The surface covered by this binder was built from helices, with leucines and other hydrophobic side chains lying among charged and polar ones. It belonged to a DUF664 domain-containing protein from a Gammaproteobacteria bacterium, and the binder was an antibody Fv.

The target sequence, possibly one domain of the protein: MSAPPDDLLDQLLDLVDRLRRESADYLANPGDQQLWYNRGYANGMVLALRHLQQHDRLGDRLPDEPGAVDGHVSMPWGKAYRHGETVGRRETFEITGSKSS

The starting heavy and light chains: VH: EVQLQESGPSLVKPSQTLSLTCSVTGDSVASNSWSWIRKFPGNKLEYMGYINIYGNTYYHPSLKSRISITRDTSKNQHYLQLSSVTTEDTATYYCANYSLDYWGEGTLVTVSA VL: DIVLTQSPATLSVTPGDSVSLSCRASQSVLLLSHWYQQKSHESPRLLIKYASIRESGIPSRFSGSGSGTDFTLSINSVETEDFGMYFCQQRHGYIATFGGGTKLEIK

This is the structural model for those sequences.
């Protein structure tokens, strides 16, 4: 895979940071499907960028803890998180011109 | 190539339920997410909602008390129902995929007494 | 809801002119802005995705730029087939919104 251009990566990382900032308290807000979707979307972007070997650019932007949403997976907001995660991963691959696995 | 086609009545009376069908060819309804959009007189577009690959639905907040999006994967169709219509629901209705890069031809629905 | 405001509402030009259409979001939508063309009696056609990525099959005279709240669609050397409505669209979240449109018409 070719590496994404630096200015594109900067914009994607800014999007991650903004979504995470906007959704920082999602766990305290069960029932807010929009907040959980946005948090999941950011996590999907981080996972896609890790797949694209962008660890240096990601820095301390780690994936959400694997079990963070486990108690919520059957609830609408947990499903919204997983939906957002799927979309964020796919769209990051599309934006960077990469194929998802 | 993915093709989408709306069908249903062109005239609906106020207070009735508007029911539309989107028939999909060139893709499986089960493997994608599917949207409904409408265009009002005056060229204003409104995204109504979608159904994802798991069958979960997401609706515009202004419509969520009146809207239902469903699918039948065996017929390769998805559906819009909008209840309690008024003349303000007169619009051209489009079905599309989630990414909004494939659109149906649109169908004009007039709500009139 | 995020509101997208397009300007101008109408843009009258002669074929061969170069034009820019503006879309402003009421809050940041980051890269998640897209542009559509709709000609009379046709369905919307995706032109530009994610602010700047041209959709396959779209002529190179179309280009997009911007991020955050301010987005621009540029058409270099307008051709007669380009006249019609242009909409911006965003999806920051799972519900999309559209701008009010810009009508590109022949002077």
């Amino acid at each position: 895979m070719s590496a994404p251009p630096d200015d594109l990566l900067d914009q994607l990382l800014d999007l991650v940071d903004r979504l995470r900032r906007e959704s920082a308290d999602y766990l305290a807000n069960p029932g807010d499907q929009q907040l959980w979707y946005n948090r999941g979307y950011a996590n999907g972007m981080v996972l896609a960028l890790r797949h694209l070997q962008q660890h240096d650019r990601l820095g301390d932007r780690l994936p959400d803890e694997p079990g963070a949403v486990d108690g919520h997976v059957s609830m609408p907001w947990g499903k919204a998180y997983r939906h957002g995660e799927t979309v964020g991963r796919r769209e990051t691959f599309e934006i960077t011109g990469s194929k998802s696995s | 190539e993915v093709q989408l086609q709306e069908s249903g009545p062109s005239l609906v009376k106020p207070s009735q339920t508007l029911s539309l069908t989107c028939s999909v060819t060139g893709d499986s309804v089960a493997s994608n997410s599917w949207s409904w959009i409408r265009k009002f007189p005056g060229n204003k577009l409104e995204y109504m909602g979608y159904i994802n690959i798991y069958g979960n639905t997401y609706y515009h907040p202004s419509l969520k008390s009146r809207i239902s999006i469903t699918r039948d994967t065996s017929k390769n169709q998805h559906y819009l129902q909008l209840s309690s219509v008024t003349t303000e629901d007169t619009a051209t209705y489009y079905c599309a995929n989630y990414s909004l890069d494939y659109w149906g031809e649109g169908t004009l629905v007039t709500v009139s007494a | 809801d995020i509101v997208l405001t397009q300007s101008p509402a109408t843009l009258s030009v002669t074929p061969g002119d170069s034009v820019s259409l503006s879309c402003r979001a009421s809050q940041s939508v980051l890269l998640l802005s897209h542009w559509y063309q709709q000609k009379s009696h046709e369905s919307p056609r995706l032109l530009i995705k994610y602010a700047s990525i041209r959709e396959s099959g779209i002529p190179s005279r179309f280009s997009g730029s911007g991020s955050g709240t301010d987005f621009t669609l540029s058409i270099n050397s307008v051709e007669t087939e380009d006249f019609g409505m242009y909409f911006c669209q965003q999806r920051h979240g799972y519900i999309a919104t559209f701008g009010g449109g810009t009508k590109l018409e022949i002077k």

Residues were numbered sequentially along each chain, rather than by an antibody scheme. All structures and effects on binding were computed, and none was tested by experiment.

We began with heavy Y58F, in CDR-H2. The starting antibody had no reliable placement on the target, so Tyr58 had no contacts to assign. The mutation was predicted to be neutral. The pose remained uncertain, and the starting sequence stayed as the working design.

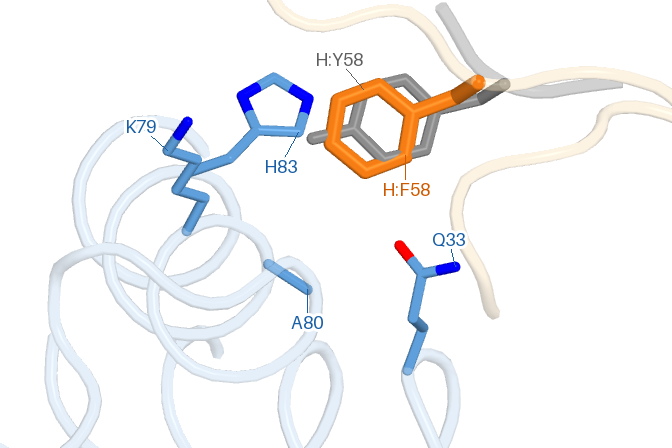
Heavy Y58F near target Gln33, Lys79, Ala80 and His83, with the old side chain gray, the new one orange and target residues blue, as in all close-ups. Dashes in these pictures mark polar contacts in a single prediction; the text counts only contacts that most of the models share.

Light Y50I+G93W changed CDR-L2 and CDR-L3 together, again at residues with no assignable partners. This mutant scored below the working design. Without a dependable pose, neither mutation could be singled out as the cause.

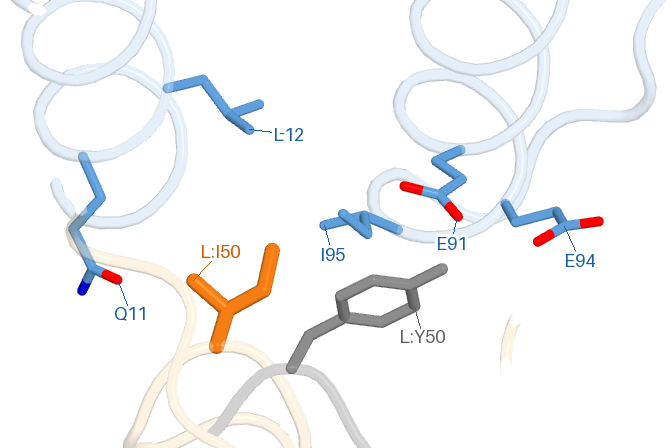
Light Y50I with target Gln11, Leu12, Glu91, Glu94 and Ile95.

Heavy N56D put a negative charge on a CDR-H2 residue whose contacts were likewise unknown. It was predicted to improve binding greatly and became the working design. The complex now had a credible pose, with Asp56 forming a salt bridge to target Lys79. An aspartate is nearly the shape of an asparagine, so the charge probably helped settle the antibody in place.

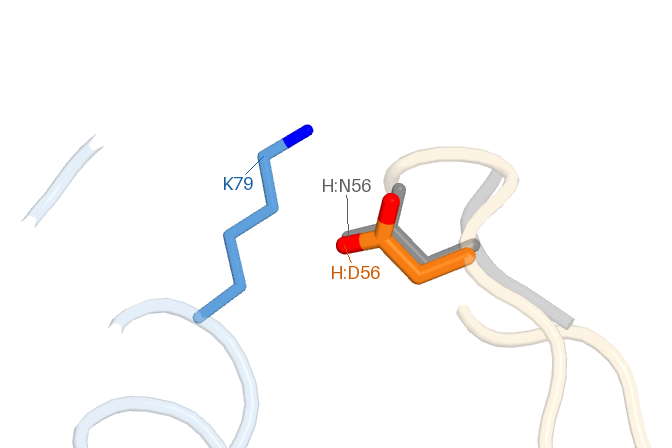
Heavy N56D with target Lys79.

Next came heavy Y50R+T57N. Tyr50 had packed against target His83 and hydrogen-bonded to it, while Thr57 only grazed target Gln33. The pair was predicted to be strongly deleterious, and the pose became unreliable. Losing the tyrosine's hold on the histidine was a plausible cause, although the mutations were never separated.

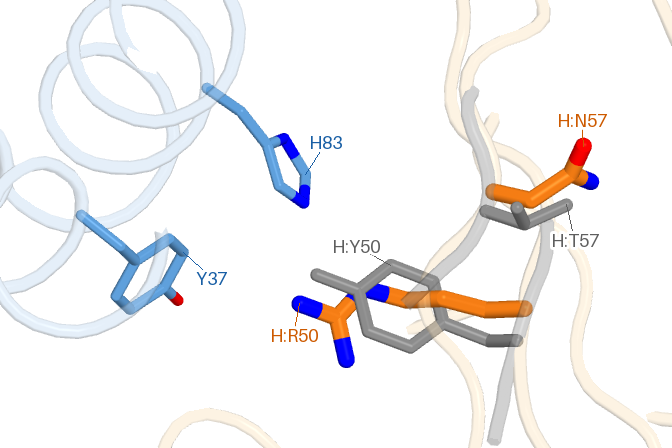
Heavy Y50R+T57N with target Tyr37 and His83.

Light G93F placed a ring in CDR-L3, where the glycine had brushed target Gln34, Tyr37 and Asn38. The mutant underperformed in silico. Phe93 packed on Gln34, but light Leu30 lost contact with target Asp14. Together with the earlier tryptophan mutant, this suggested that a bulky residue here might disturb the neighboring loops.

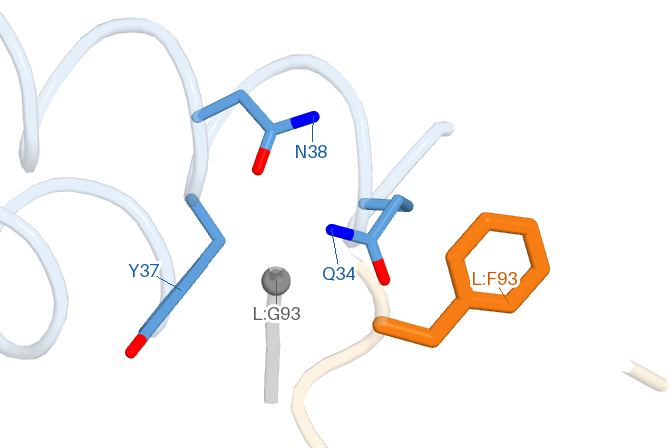
Light G93F with target Gln34, Tyr37 and Asn38.

In CDR-L1, light L32F enlarged a leucine that rested against target Leu15. The mutant was predicted to bind much more weakly. No convincing pose remained. Both side chains are hydrophobic, so the likelier problem was shape, with a rigid ring unable to fit where the leucine had.

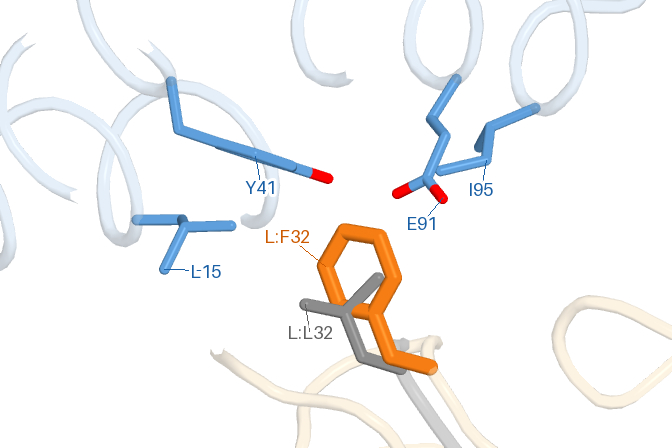
Light L32F with target Leu15, Tyr41, Glu91 and Ile95.

Next door, light L31Q replaced a leucine packed against target Gln11 and Ile95. This scored far below the working design, and the antibody again lost its defined placement. A polar amide was probably a poor substitute for a hydrocarbon side chain against the isoleucine.

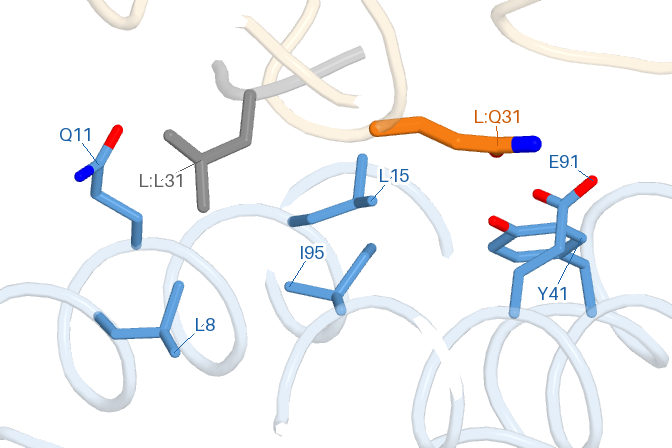
Light L31Q, laid onto the earlier design's pose, with target Leu8, Gln11, Leu15, Tyr41, Glu91 and Ile95.

Heavy Y58F then returned, this time with Tyr58 seen lying against target Ala80 and His83. In this background it was predicted to impair binding. Phe58 kept the same partners, so the contacts did not explain the loss. The earlier neutral result, obtained without a reliable pose, had evidently been a poor guide to the hydroxyl's value.

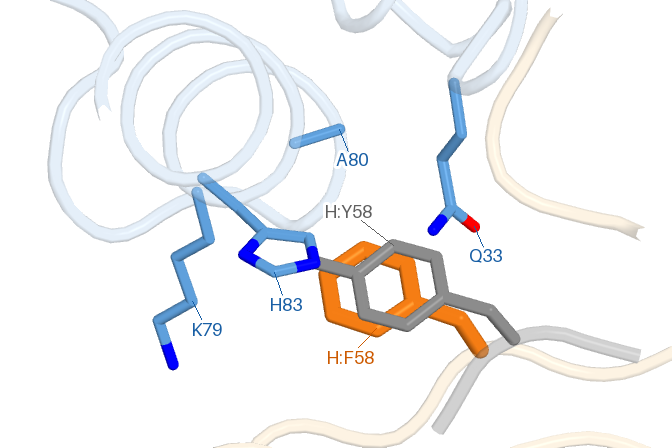
Heavy Y58F with target Gln33, Lys79, Ala80 and His83.

Light Y50K+I53Y altered CDR-L2. Tyr50 had lain across target Glu91, Glu94 and Ile95, with a hydrogen bond to Glu94, and Ile53 had just reached Ile95. The mutant underperformed in silico, and its pose could not be trusted. A lysine might seem suited to glutamates, but it probably could not replace the ring's broad packing. Both mutants lacking this tyrosine fared poorly, though each carried a second mutation.

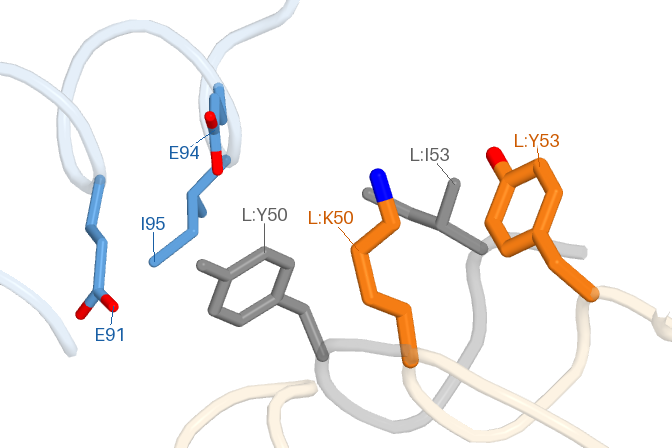
Light Y50K+I53Y with target Glu91, Glu94 and Ile95.

Heavy N52Y enlarged a CDR-H2 residue that made only glancing contact with target His83. It was predicted to be beneficial and was carried forward. Tyr52 packed on His83 and hydrogen-bonded to it, while the salt bridge from heavy Asp56 to target Lys79 disappeared. Better enclosure of the histidine apparently outweighed that loss.

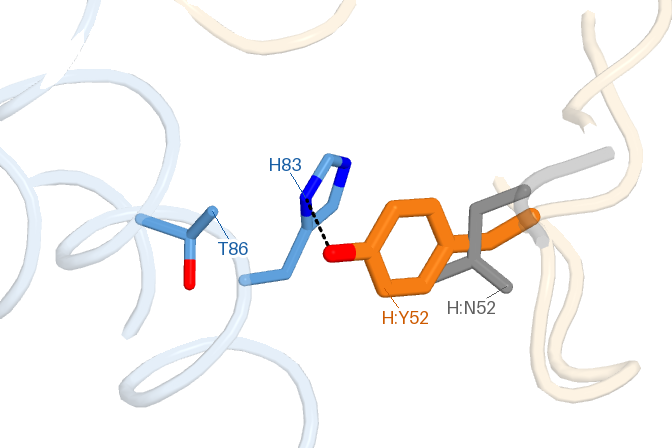
Heavy N52Y with target His83 and Thr86.

Heavy Y98F + light H92Y changed both CDR3 loops. Heavy Tyr98 had skimmed target Tyr37, His83, Val87 and Arg90, and light His92 had lightly touched target Arg18 and Asn38. The mutant outperformed the working design in silico and replaced it.

Phe98 packed on Val87. Tyr92 spread over target Leu15, Arg18, Leu19 and Glu22, hydrogen-bonding to the arginine and the glutamate. Light Ser28 gained a hydrogen bond to Arg18, and the Lys79 salt bridge returned, although heavy Tyr52 lost its hydrogen bond to His83. Closer packing at either site could have helped, so the credit belonged to the pair.

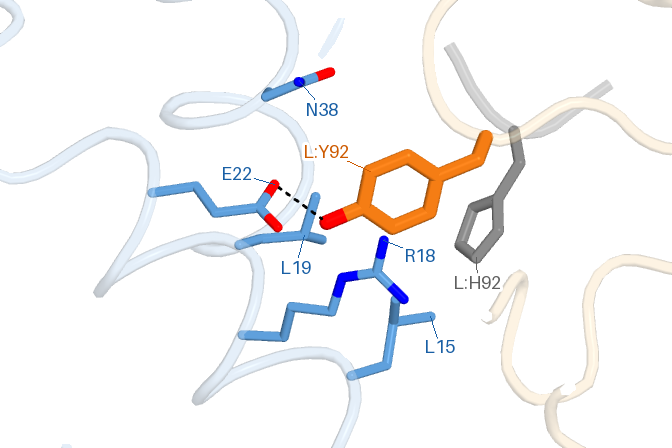
Light H92Y with target Leu15, Arg18, Leu19, Glu22 and Asn38.

Heavy Y58H + light Y92K removed the tyrosine against target Ala80 and His83, along with the one spanning target Leu15, Arg18, Leu19 and Glu22. Binding was predicted to be severely impaired. His58 barely reached target Gln33 and His83. Lys92 formed a salt bridge with Glu22, but light Ser28 lost its hydrogen bonds to Arg18, and the Lys79 salt bridge broke. Poorer packing at heavy 58, a positive charge beside Arg18, or both may have been responsible.

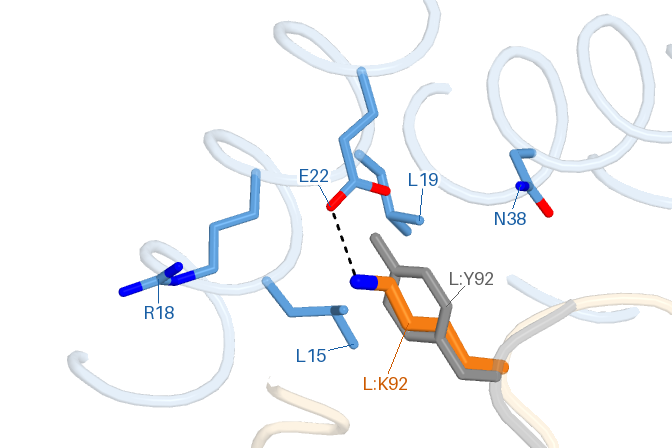
Light Y92K with target Leu15, Arg18, Leu19, Glu22 and Asn38.

Light L30S shortened a CDR-L1 leucine that packed on target Asp14, Leu15 and Arg18. The mutant was predicted to bind more tightly and became the working design. Ser30 kept only Leu15, while light Leu31 gained packing on target Gln11 and heavy Phe98 on His83. Light Lys49 lost a salt bridge to target Glu94, and light Tyr92 stopped packing on Glu22. A small polar residue may have suited the charged neighbors better and let the antibody reseat.

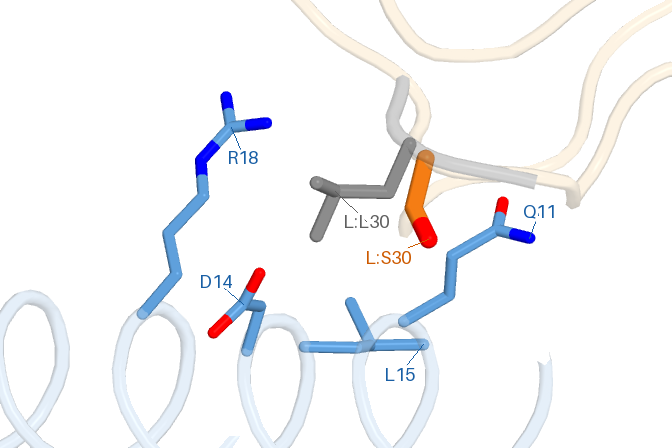
Light L30S with target Gln11, Asp14, Leu15 and Arg18.

Light Y94F took the hydroxyl from a CDR-L3 ring lying on target Gln33, Gln34 and Tyr37. The effect was predicted to be neutral, and the tyrosine stayed. Phe94 kept that packing and added a backbone hydrogen bond to Gln34, and light Lys49 paired with Glu94 again. The ring seemed to matter more than its hydroxyl.

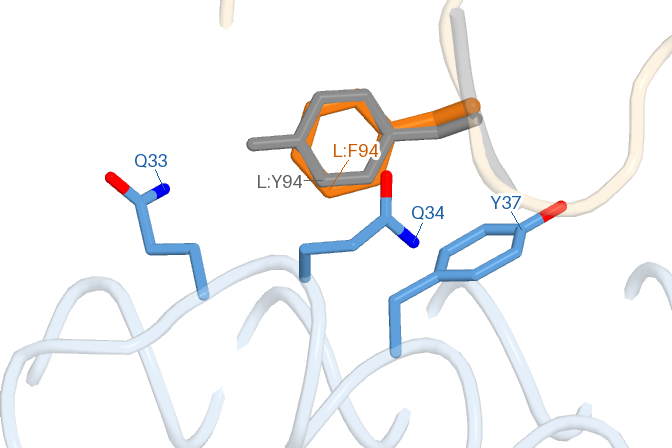
Light Y94F with target Gln33, Gln34 and Tyr37.

In light I53M+Y92N, the outgoing isoleucine had packed on target Ile95. The outgoing tyrosine had covered target Leu15, Arg18 and Leu19, with hydrogen bonds to Arg18 and Glu22. The mutant scored about level with the working design and was not adopted.

Met53 still packed on Ile95, while Asn92 retained only a hydrogen bond to Arg18. Among the shifts elsewhere, light Ser30 replaced Ser28 in bonding to Arg18, light Leu31 moved from Gln11 to Leu15, and a salt bridge from light Lys49 to target Glu94 replaced one from light Arg91 to target Glu91. A ring at light 92 thus appeared dispensable, at least alongside Met53.

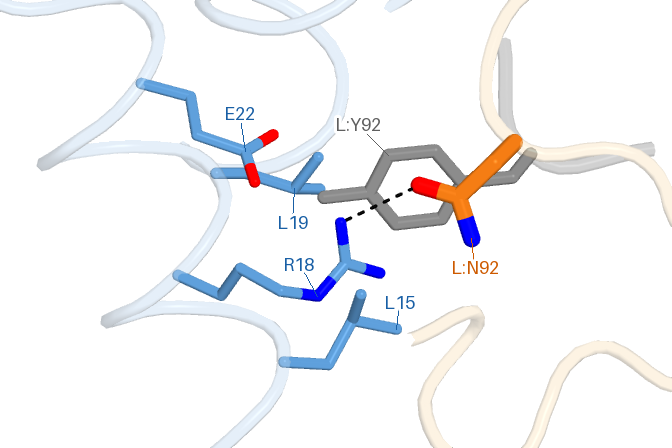
Light Y92N with target Leu15, Arg18, Leu19 and Glu22.

The best design overall carried heavy N52Y+N56D+Y98F and light L30S+H92Y. It scored far above the start and had a confidently modeled interface.

Its sequence was: VH: EVQLQESGPSLVKPSQTLSLTCSVTGDSVASNSWSWIRKFPGNKLEYMGYIYIYGDTYYHPSLKSRISITRDTSKNQHYLQLSSVTTEDTATYYCANFSLDYWGEGTLVTVSA VL: DIVLTQSPATLSVTPGDSVSLSCRASQSVSLLSHWYQQKSHESPRLLIKYASIRESGIPSRFSGSGSGTDFTLSINSVETEDFGMYFCQQRYGYIATFGGGTKLEIK

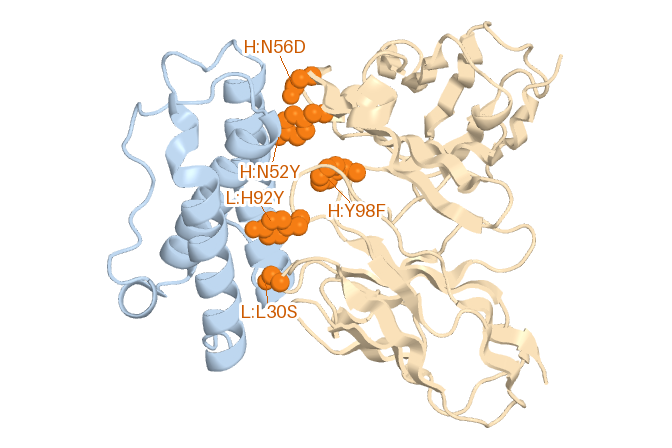
The whole final complex, with the target pale blue, the binder pale orange and the side chains that differed from the start as orange spheres.

On the heavy chain, the predictions favored aromatic rings around target His83: tyrosines at 50, 52 and 58, and Phe98, which also covered Val87. They favored aspartate at 56 beside Lys79, although in the final model it packed there without a salt bridge.

On the light chain, they favored leucines at 31 and 32 against target Gln11, Ile95 and Leu15, with a small serine at 30. Tyr50 suited the patch around Glu94, and either tyrosine or phenylalanine served at 94. At 92, an uncharged hydrogen-bonding partner for Arg18 appeared suitable, with light Gln27 and Ser28 also engaging that arginine.

The predictions argued against rings at light 32 and 93, glutamine at light 31, and giving up the tyrosine at heavy 58. More tentatively, because those mutations came in pairs, they disfavored trading an interface tyrosine for lysine or arginine, even with a target glutamate within reach.